Substitutions in a nanobody modelled against a Poribacteria Trm112 family protein

The target is a Trm112 family protein from a Poribacteria bacterium, and the sequence used here may be a single domain of it. The site consists of a short helical stretch near the amino terminus, the loop that follows it, and another loop from much later in the chain. The binder is a nanobody of 117 residues. Every structure here is computed, and every outcome comes from comparing predicted interfaces, with nothing measured.

Target sequence: MPIKEDLLQILCCPITKIPVRMLEPAELEQVNHQIATTKVANVGGEIVERPLDEGLITENDQTIYRVTANIPNMIPDEGIPVVTDLLSLTNS

Starting nanobody: QVQLQESGGGLVQPGGSLRLSCAASGSLSSFDAVGWYRQAPGKQRELVAAISSIGFTNYADSVKGRFTISRDNAKNTVYLQMNSLKPEDTAVYYCTALELSTYDLYWGQGTQVTVSS

Modelled complex:
């Protein structure tokens, strides 16, 4: 069941209230590569051990939230901080 | 229960302007975001504009540069200023509020906007 379109269009970060968007497929691949090859920690200090099915990222590129089975998981402690090497912006 | 009430709709000529208002029975600042959706007959409902509780705005591509969403916390009201209106903007406009803790959307009853010569 996909995220309802009405909900997706207005979602925002639970902490900062900055709007979110879905990660692009290339961005998702970068994040999952880092999850698979390094120790990626969430805000709560837990290591992220499973790849993301999809993800939401804040428009300021600071935090990623997991989406599993088309259901967003926007729990503050489970946010994934965008640190150096987790996700790099491509040219263009 | 939070009640949302739209006002400001009506009939306007192409190129004209309208300002929609959304008032709530409870505090609009308690929602994580408030927005305007529109639905024309036979079409899917679409987000037109949204403003978060701290003022971040988001617009549909079709309205960028013509519509402006704003908030007046003292009046507990969110506005949609619609300029340079086109016949394609004809729709029922709904005020909507987001509660992230439940992923709930609360909807107003809608106000009709008709752009016709």
């Amino acid at each position: 069941m996909p995220i309802k379109e009405d909900l997706l269009q207005i979602l925002c970060c639970p902490i900062t209230k900055i709007p979110v968007r879905m990660l692009e497929p290339a961005e998702l691949e970068q994040v999952n590569h880092q999850i698979a090859t390094t120790k990626v920690a969430n805000v709560g200090g837990e290591i992220v051990e499973r790849p993301l099915d999809e993800g939401l990222i804040t428009e300021n590129d600071q935090t990623i939230y997991r989406v599993t089975a088309n259901i967003p998981n926007m729990i503050p402690d489970e946010g994934i901080p965008v640190v150096t090497d987790l996700l790099s912006l491509t040219n263009s | 229960q939070v009640q949302l009430q739209e006002s400001g709709g009506g009939l306007v000529q192409p190129g004209g302007s309208l300002r929609l208002s959304c008032a709530a029975s409870g505090s609009l600042s308690s929602f994580d975001a408030v927005g305007w959706y529109r639905q024309a007959p036979g079409k899917q409902r679409e987000l037109v504009a949204a403003i978060s509780s701290i003022g971040f705005t988001n617009y549909a591509d079709s309205v960028k540069g013509r519509f402006t969403i704003s908030r007046d916390n003292a009046k507990n009201t969110v506005y949609l200023q619609m300029n340079s209106l086109k016949p394609e903007d004809t729709a029922v406009y709904y005020c909507t509020a987001l509660e992230l803790s439940t992923y709930d959307l609360y909807w107003g009853q809608g106000t009709q906007v008709t752009v016709s010569s």

Residues are numbered sequentially along each chain, without an antibody numbering scheme. In the starting model, the target's helix, which includes Asp6, Leu7, Gln9 and Ile10, lies largely against the nanobody framework. Binder Tyr37, Arg45, Leu105 and Trp107 surround target Asp6, with Arg45 forming a salt bridge. Binder Leu47 meets target Gln9, while binder Ala33, Tyr37, Ala50 and Leu98 gather around target Ile10. In the following loop, target Lys17 pairs with Asp32 of CDR1, and CDR2 covers Lys17, Ile18 and Pro19. CDR3 reaches target Cys12 and Pro14, along with Pro72 and Met74 in the later loop. Each candidate makes one substitution in the working design, meaning the best nanobody so far, and is compared with it.

The first candidate changes isoleucine 54 to leucine in CDR2, and it comes out ahead in the prediction. Both side chains rest against target Lys17, whose long hydrocarbon stem offers a nonpolar surface beneath its charged tip. Leucine is the same size as isoleucine but branches one carbon farther from the backbone, which may let it lie more comfortably along that stem. Since the partner is unchanged, the contacts alone do not explain the gain. Leu54 enters the working design.

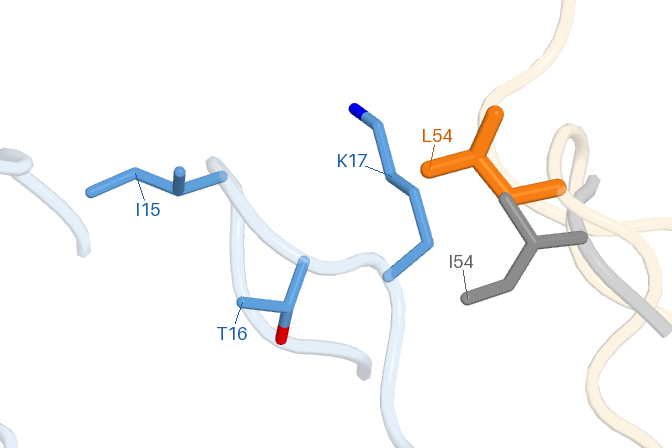
Isoleucine 54 to leucine beside target Ile15, Thr16 and Lys17, with the old side chain in gray, the new one in orange and the target's residues in blue. Each close-up shows one of several predicted models, with close polar atoms joined by dashes; the discussion ignores those that don't recur across predictions.

Changing phenylalanine 56 to isoleucine, also in CDR2, is predicted to diminish binding greatly. The phenylalanine ring spans target Lys17, Ile18 and Pro19, and with isoleucine the nanobody can no longer be placed on the target with confidence. The smaller side chain may cover too little of that loop in this design, though there is no dependable structure to check this against. The substitution is set aside.

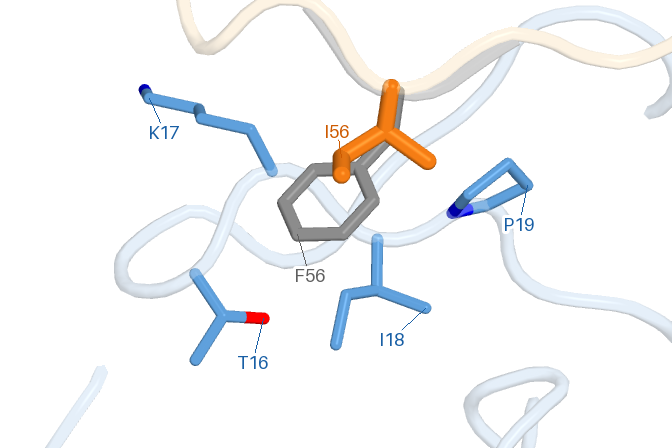
Phenylalanine 56 to isoleucine, overlaid on the earlier design's pose, with target Thr16, Lys17, Ile18 and Pro19.

In CDR3, changing tyrosine 103 to leucine is expected to help. The tyrosine lies against target Leu7, Pro72 and Met74 and makes hydrogen bonds to the backbone of the latter two. Leucine keeps only the contact with Pro72, so the design improves while giving up interactions. One possible reading is that a compact nonpolar side chain suits the proline ring and lets CDR3 settle more easily, but the contacts do not establish this. The working design now carries Leu54 and Leu103.

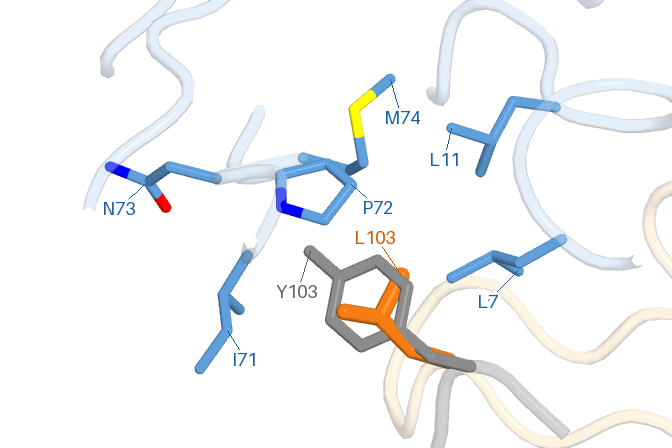
Tyrosine 103 to leucine among target Leu7, Leu11, Ile71, Pro72, Asn73 and Met74.

A candidate with aspartate 32 changed to asparagine, in CDR1, comes out far behind in the prediction. Aspartate forms a salt bridge with target Lys17, whereas the asparagine variant has no reliable placement. Asparagine has nearly the same shape but no charge, which suggests that the attraction to the lysine helps locate the nanobody. Asp32 stays.

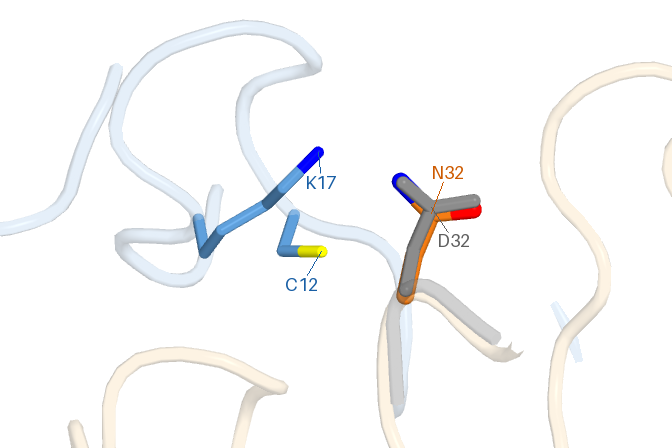
Aspartate 32 to asparagine near target Cys12 and Lys17.

Changing leucine 105 to arginine in CDR3 is expected to hurt considerably. The leucine sits against Asp6 and Leu7 of the target helix. Arginine keeps both contacts and adds a salt bridge to Asp6 and a hydrogen bond to its backbone. Elsewhere, however, binder Trp107 loses touch with Asp6, and binder Ser52 loses its hydrogen bond to the backbone of target Lys17. Because binder Arg45 already pairs with Asp6 in the starting model, another positive charge may add little, while the longer side chain may disturb the surrounding fit. Leu105 is retained.

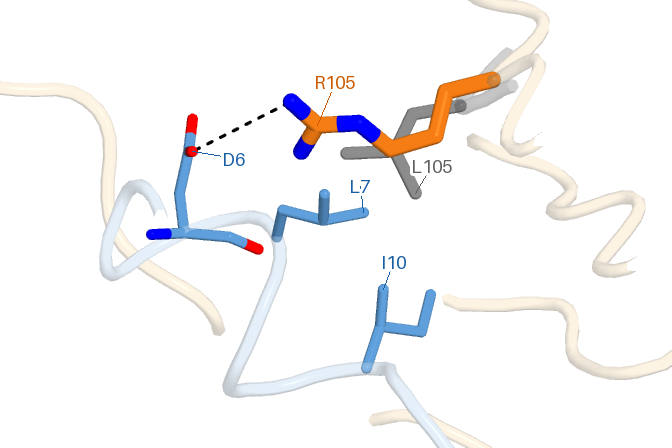
Leucine 105 to arginine beside target Asp6, Leu7 and Ile10.

With aspartate 32 changed to glutamate, predicted binding falls sharply. Glutamate keeps the negative charge that aspartate presents to target Lys17, yet the complex becomes too uncertain to interpret. Charge alone therefore seems insufficient, and the extra methylene group may put the carboxylate in a less useful place. The working design is unchanged.

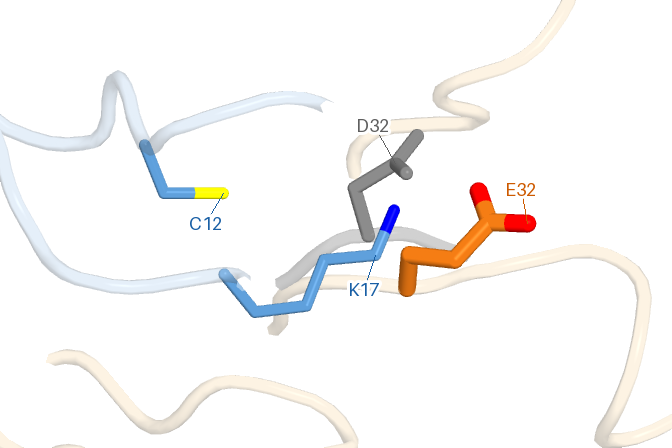
Aspartate 32 to glutamate, overlaid on the earlier design's pose, with target Cys12 and Lys17.

Changing glycine 35 to aspartate, at the end of CDR1, leaves the candidate far behind in the prediction. The glycine only grazes target Ile10, and the aspartate variant finds no trustworthy position on the target. A carboxylate here would probably crowd the isoleucine and be shielded from water in nonpolar surroundings. Gly35 remains.

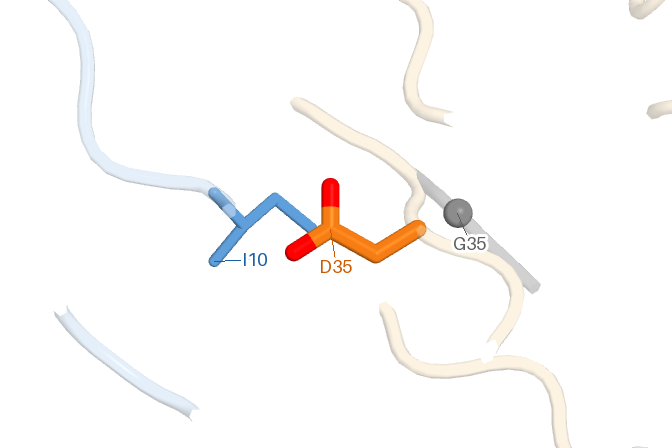
Glycine 35 to aspartate, overlaid on the earlier design's pose, with target Ile10.

The opposite charge, glycine 35 to lysine, is predicted to diminish binding severely. Glycine's faint contact with target Ile10 again gives way to an uncertain complex, and the candidate is dropped. Since both charges fare badly, the likely problem is added bulk, burial of a charge, or both. Without an uncharged variant, these cannot be separated.

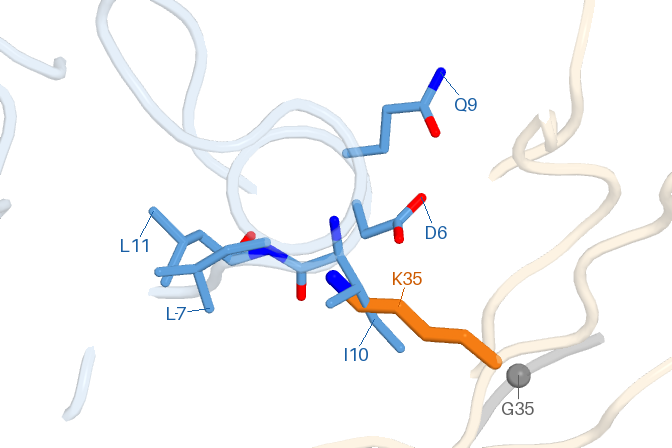
Glycine 35 to lysine, overlaid on the earlier design's pose, with target Asp6, Leu7, Gln9, Ile10 and Leu11.

Shortening leucine 103 to valine is expected to hurt a great deal. Valine keeps leucine's contact with target Pro72 and also touches target Leu7, but the nanobody shifts on the target, and binder Phe56 loses contact with target Lys17. The shorter side chain may reach its partners only at the expense of the fit elsewhere. Taken with the tyrosine result, this suggests a preference for intermediate size at this position. The working design keeps Leu103.

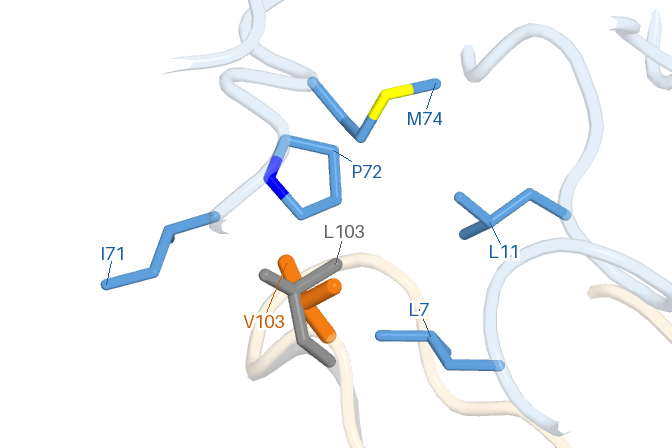
Leucine 103 to valine among target Leu7, Leu11, Ile71, Pro72 and Met74.

Phenylalanine 56 to isoleucine returns, now in a design containing Leu103, and it is predicted to boost binding. Here phenylalanine touches target Lys17 and Ile18 but no longer Pro19. Isoleucine preserves both contacts, although binder Ser52 gives up its hydrogen bond to the Lys17 backbone. The only sequence difference from the earlier attempt is at position 103, so the effect at 56 appears to depend on that CDR3 residue. Perhaps the ring has less to offer once it is off Pro19, but the contacts do not show why isoleucine does better. Ile56 joins Leu54 and Leu103 in the working design.

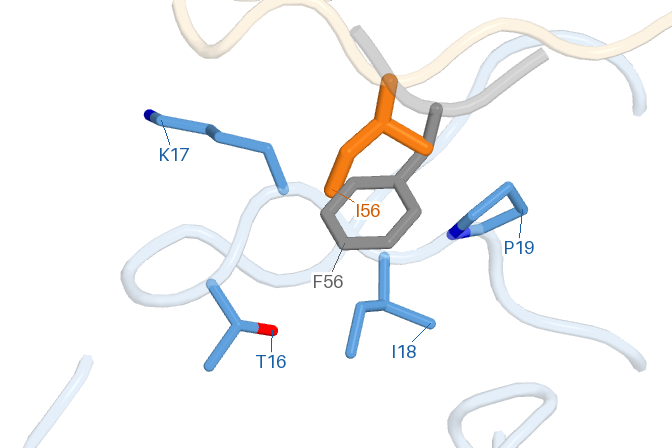
Phenylalanine 56 to isoleucine beside target Thr16, Lys17, Ile18 and Pro19.

Aspartate 32 to asparagine is repeated in this updated design and comes out far behind in the prediction. As before, removing the charged partner of target Lys17 leaves the binding position unresolved. The preference for aspartate thus holds with either residue at 56, and Asp32 is kept.

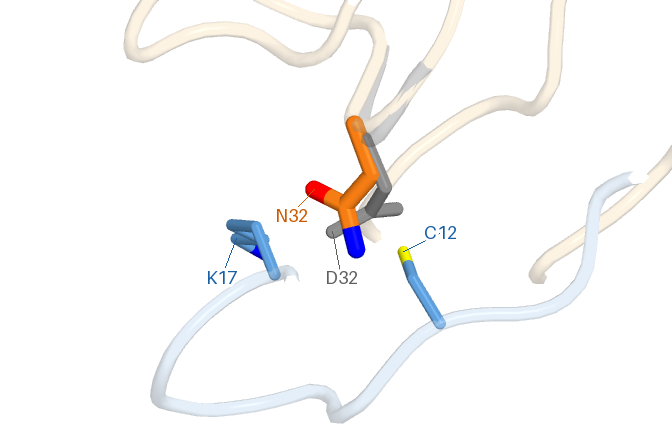
Aspartate 32 to asparagine, overlaid on the earlier design's pose, with target Cys12 and Lys17.

For leucine 105 to methionine, the prediction is a large loss of binding. Leucine fits against target Asp6 and Leu7, while the methionine variant yields no convincing complex. Methionine is nonpolar and similar in volume, but it is unbranched and more flexible, so leucine's particular shape may matter. That would also fit the arginine result. The candidate is not carried forward.

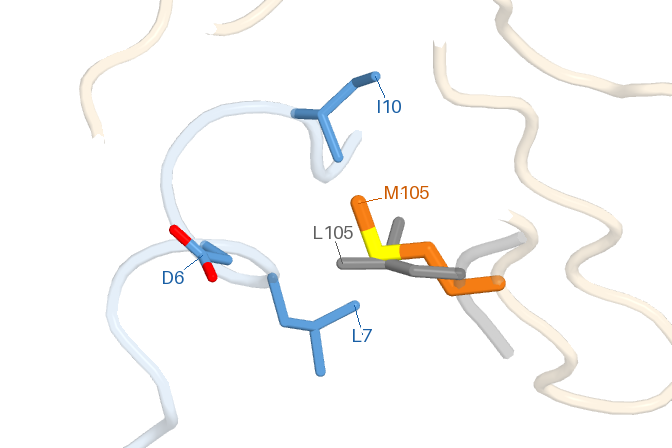
Leucine 105 to methionine, overlaid on the earlier design's pose, with target Asp6, Leu7 and Ile10.

Changing leucine 105 to proline is expected to hurt badly. The model cannot settle on a placement once leucine's contact with target Asp6 and Leu7 is disturbed. Proline has less reach, restricts the backbone and lacks an amide hydrogen, so it could alter the base of CDR3 as well as the contact itself. Leu105 stays in place.

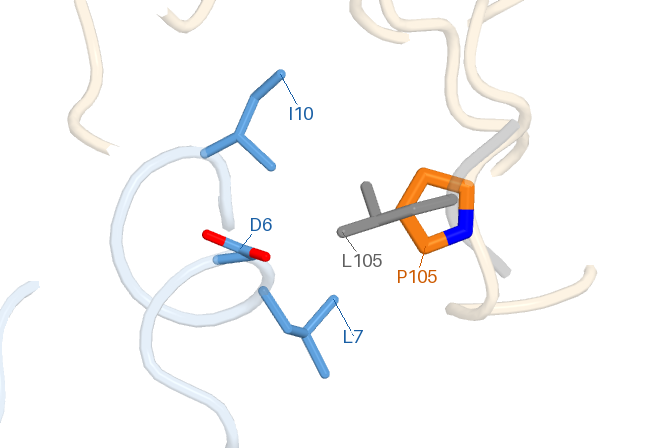
Leucine 105 to proline, overlaid on the earlier design's pose, with target Asp6, Leu7 and Ile10.

Replacing aspartate 32 with glycine is predicted to diminish binding steeply. Glycine has no side chain to pair with target Lys17 and may loosen CDR1, and the resulting complex is poorly defined. Together with asparagine and glutamate, it points to a need for both the charge and the short reach of aspartate, which the working design retains.

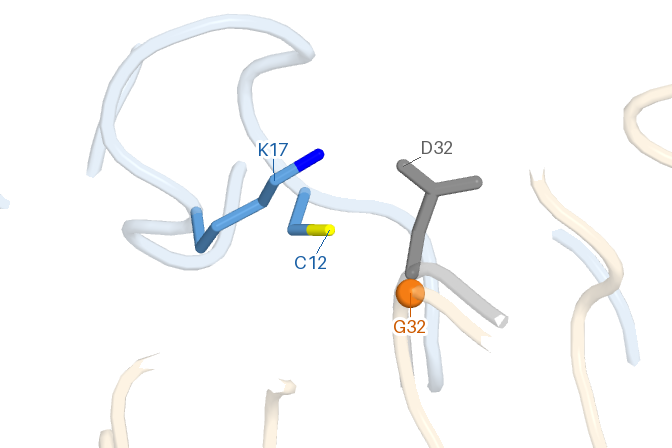
Aspartate 32 to glycine, overlaid on the earlier design's pose, with target Cys12 and Lys17.

In CDR2, changing asparagine 58 to leucine comes out far behind in the prediction. The asparagine rests against target Pro19. Leucine might seem a natural partner for a proline ring, but this variant has no dependable binding position. The bulkier side chain may fit poorly, or the amide may be useful to CDR2 itself; the contacts leave the cause open. Asn58 remains.

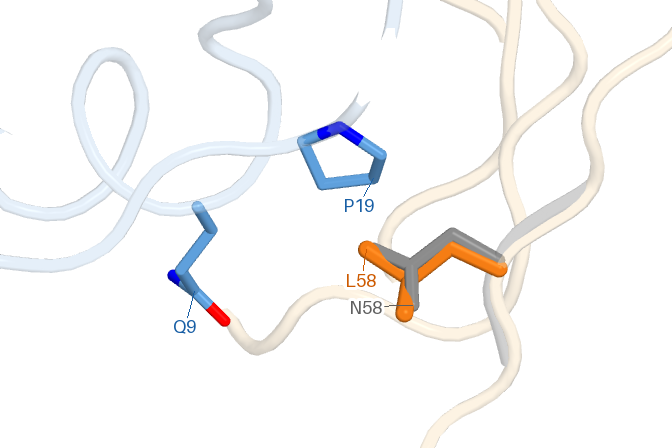
Asparagine 58 to leucine, overlaid on the earlier design's pose, with target Gln9 and Pro19.

Changing serine 52 to arginine, in the same loop, is expected to hurt substantially. The small serine sits against target Lys17, and with arginine the predicted arrangement becomes unreliable. A long, positive side chain would plausibly crowd and repel the lysine, and it might compete for binder Asp32. Ser52 is kept.

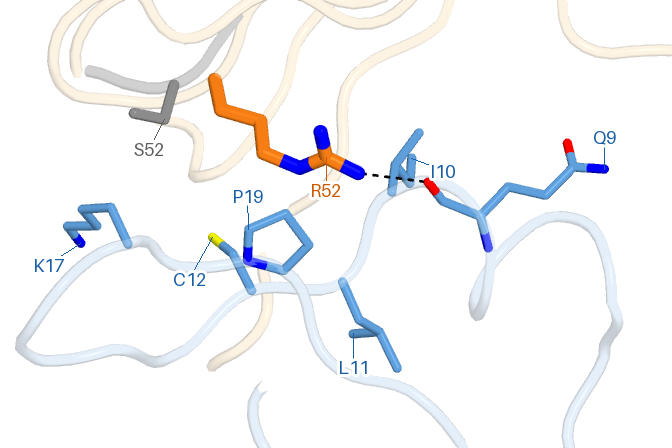
Serine 52 to arginine with target Gln9, Ile10, Leu11, Cys12, Lys17 and Pro19.

The best design overall combines isoleucine 54 to leucine, phenylalanine 56 to isoleucine and tyrosine 103 to leucine. It comes out far ahead of the starting nanobody in the prediction, and its interface is modelled with confidence.

Final nanobody: QVQLQESGGGLVQPGGSLRLSCAASGSLSSFDAVGWYRQAPGKQRELVAAISSLGITNYADSVKGRFTISRDNAKNTVYLQMNSLKPEDTAVYYCTALELSTLDLYWGQGTQVTVSS

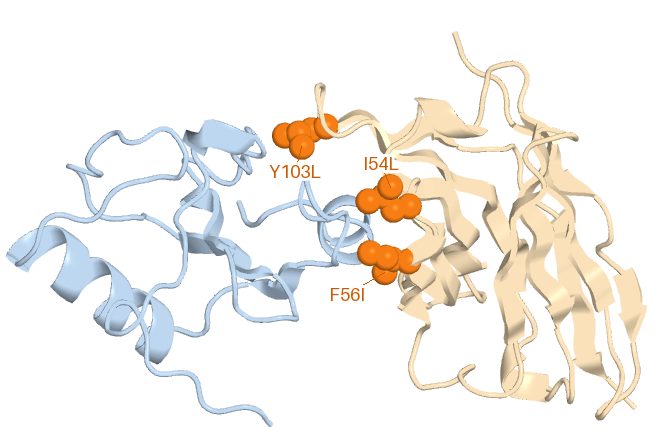
The whole final complex, with the target in pale blue, the binder in pale orange and the side chains that differ from the start as orange spheres.

Along the target's helix, the predictions favor a close fit, with Leu105 against target Asp6 and Leu7 and with Gly35 leaving room beside target Ile10. In the final model, binder Ala33, Tyr37, Leu47, Ala50 and Leu98 surround that isoleucine, while Tyr37, Arg45 and Trp107 engage target Asp6. These supporting positions are never varied, so their individual importance is untested.

Around target Lys17, the predictions favor a short acidic side chain at binder 32, a small residue at 52, and branched nonpolar side chains at 54 and 56. Leu54 covers target Thr16 and Lys17, Ile56 covers Lys17 and Ile18, and Asn58 is preferred to leuc­ine beside target Pro19. In CDR3, leucine is the favored size at 103 against target Pro72, with the unvaried Leu100 reaching target Cys12, Pro14 and Met74. Isoleucine at 56 is favored with Leu103 and strongly disfavored with Tyr103, so those positions are best judged together.

The predictions argue against neutralizing or lengthening Asp32, placing a charged side chain at 35, putting arginine at 52, shrinking 103 to valine, or replacing Leu105 with arginine, methionine or proline. They favor modest adjustments of nonpolar shape around the existing salt bridges, and at this site an added contact does not by itself mean stronger predicted binding.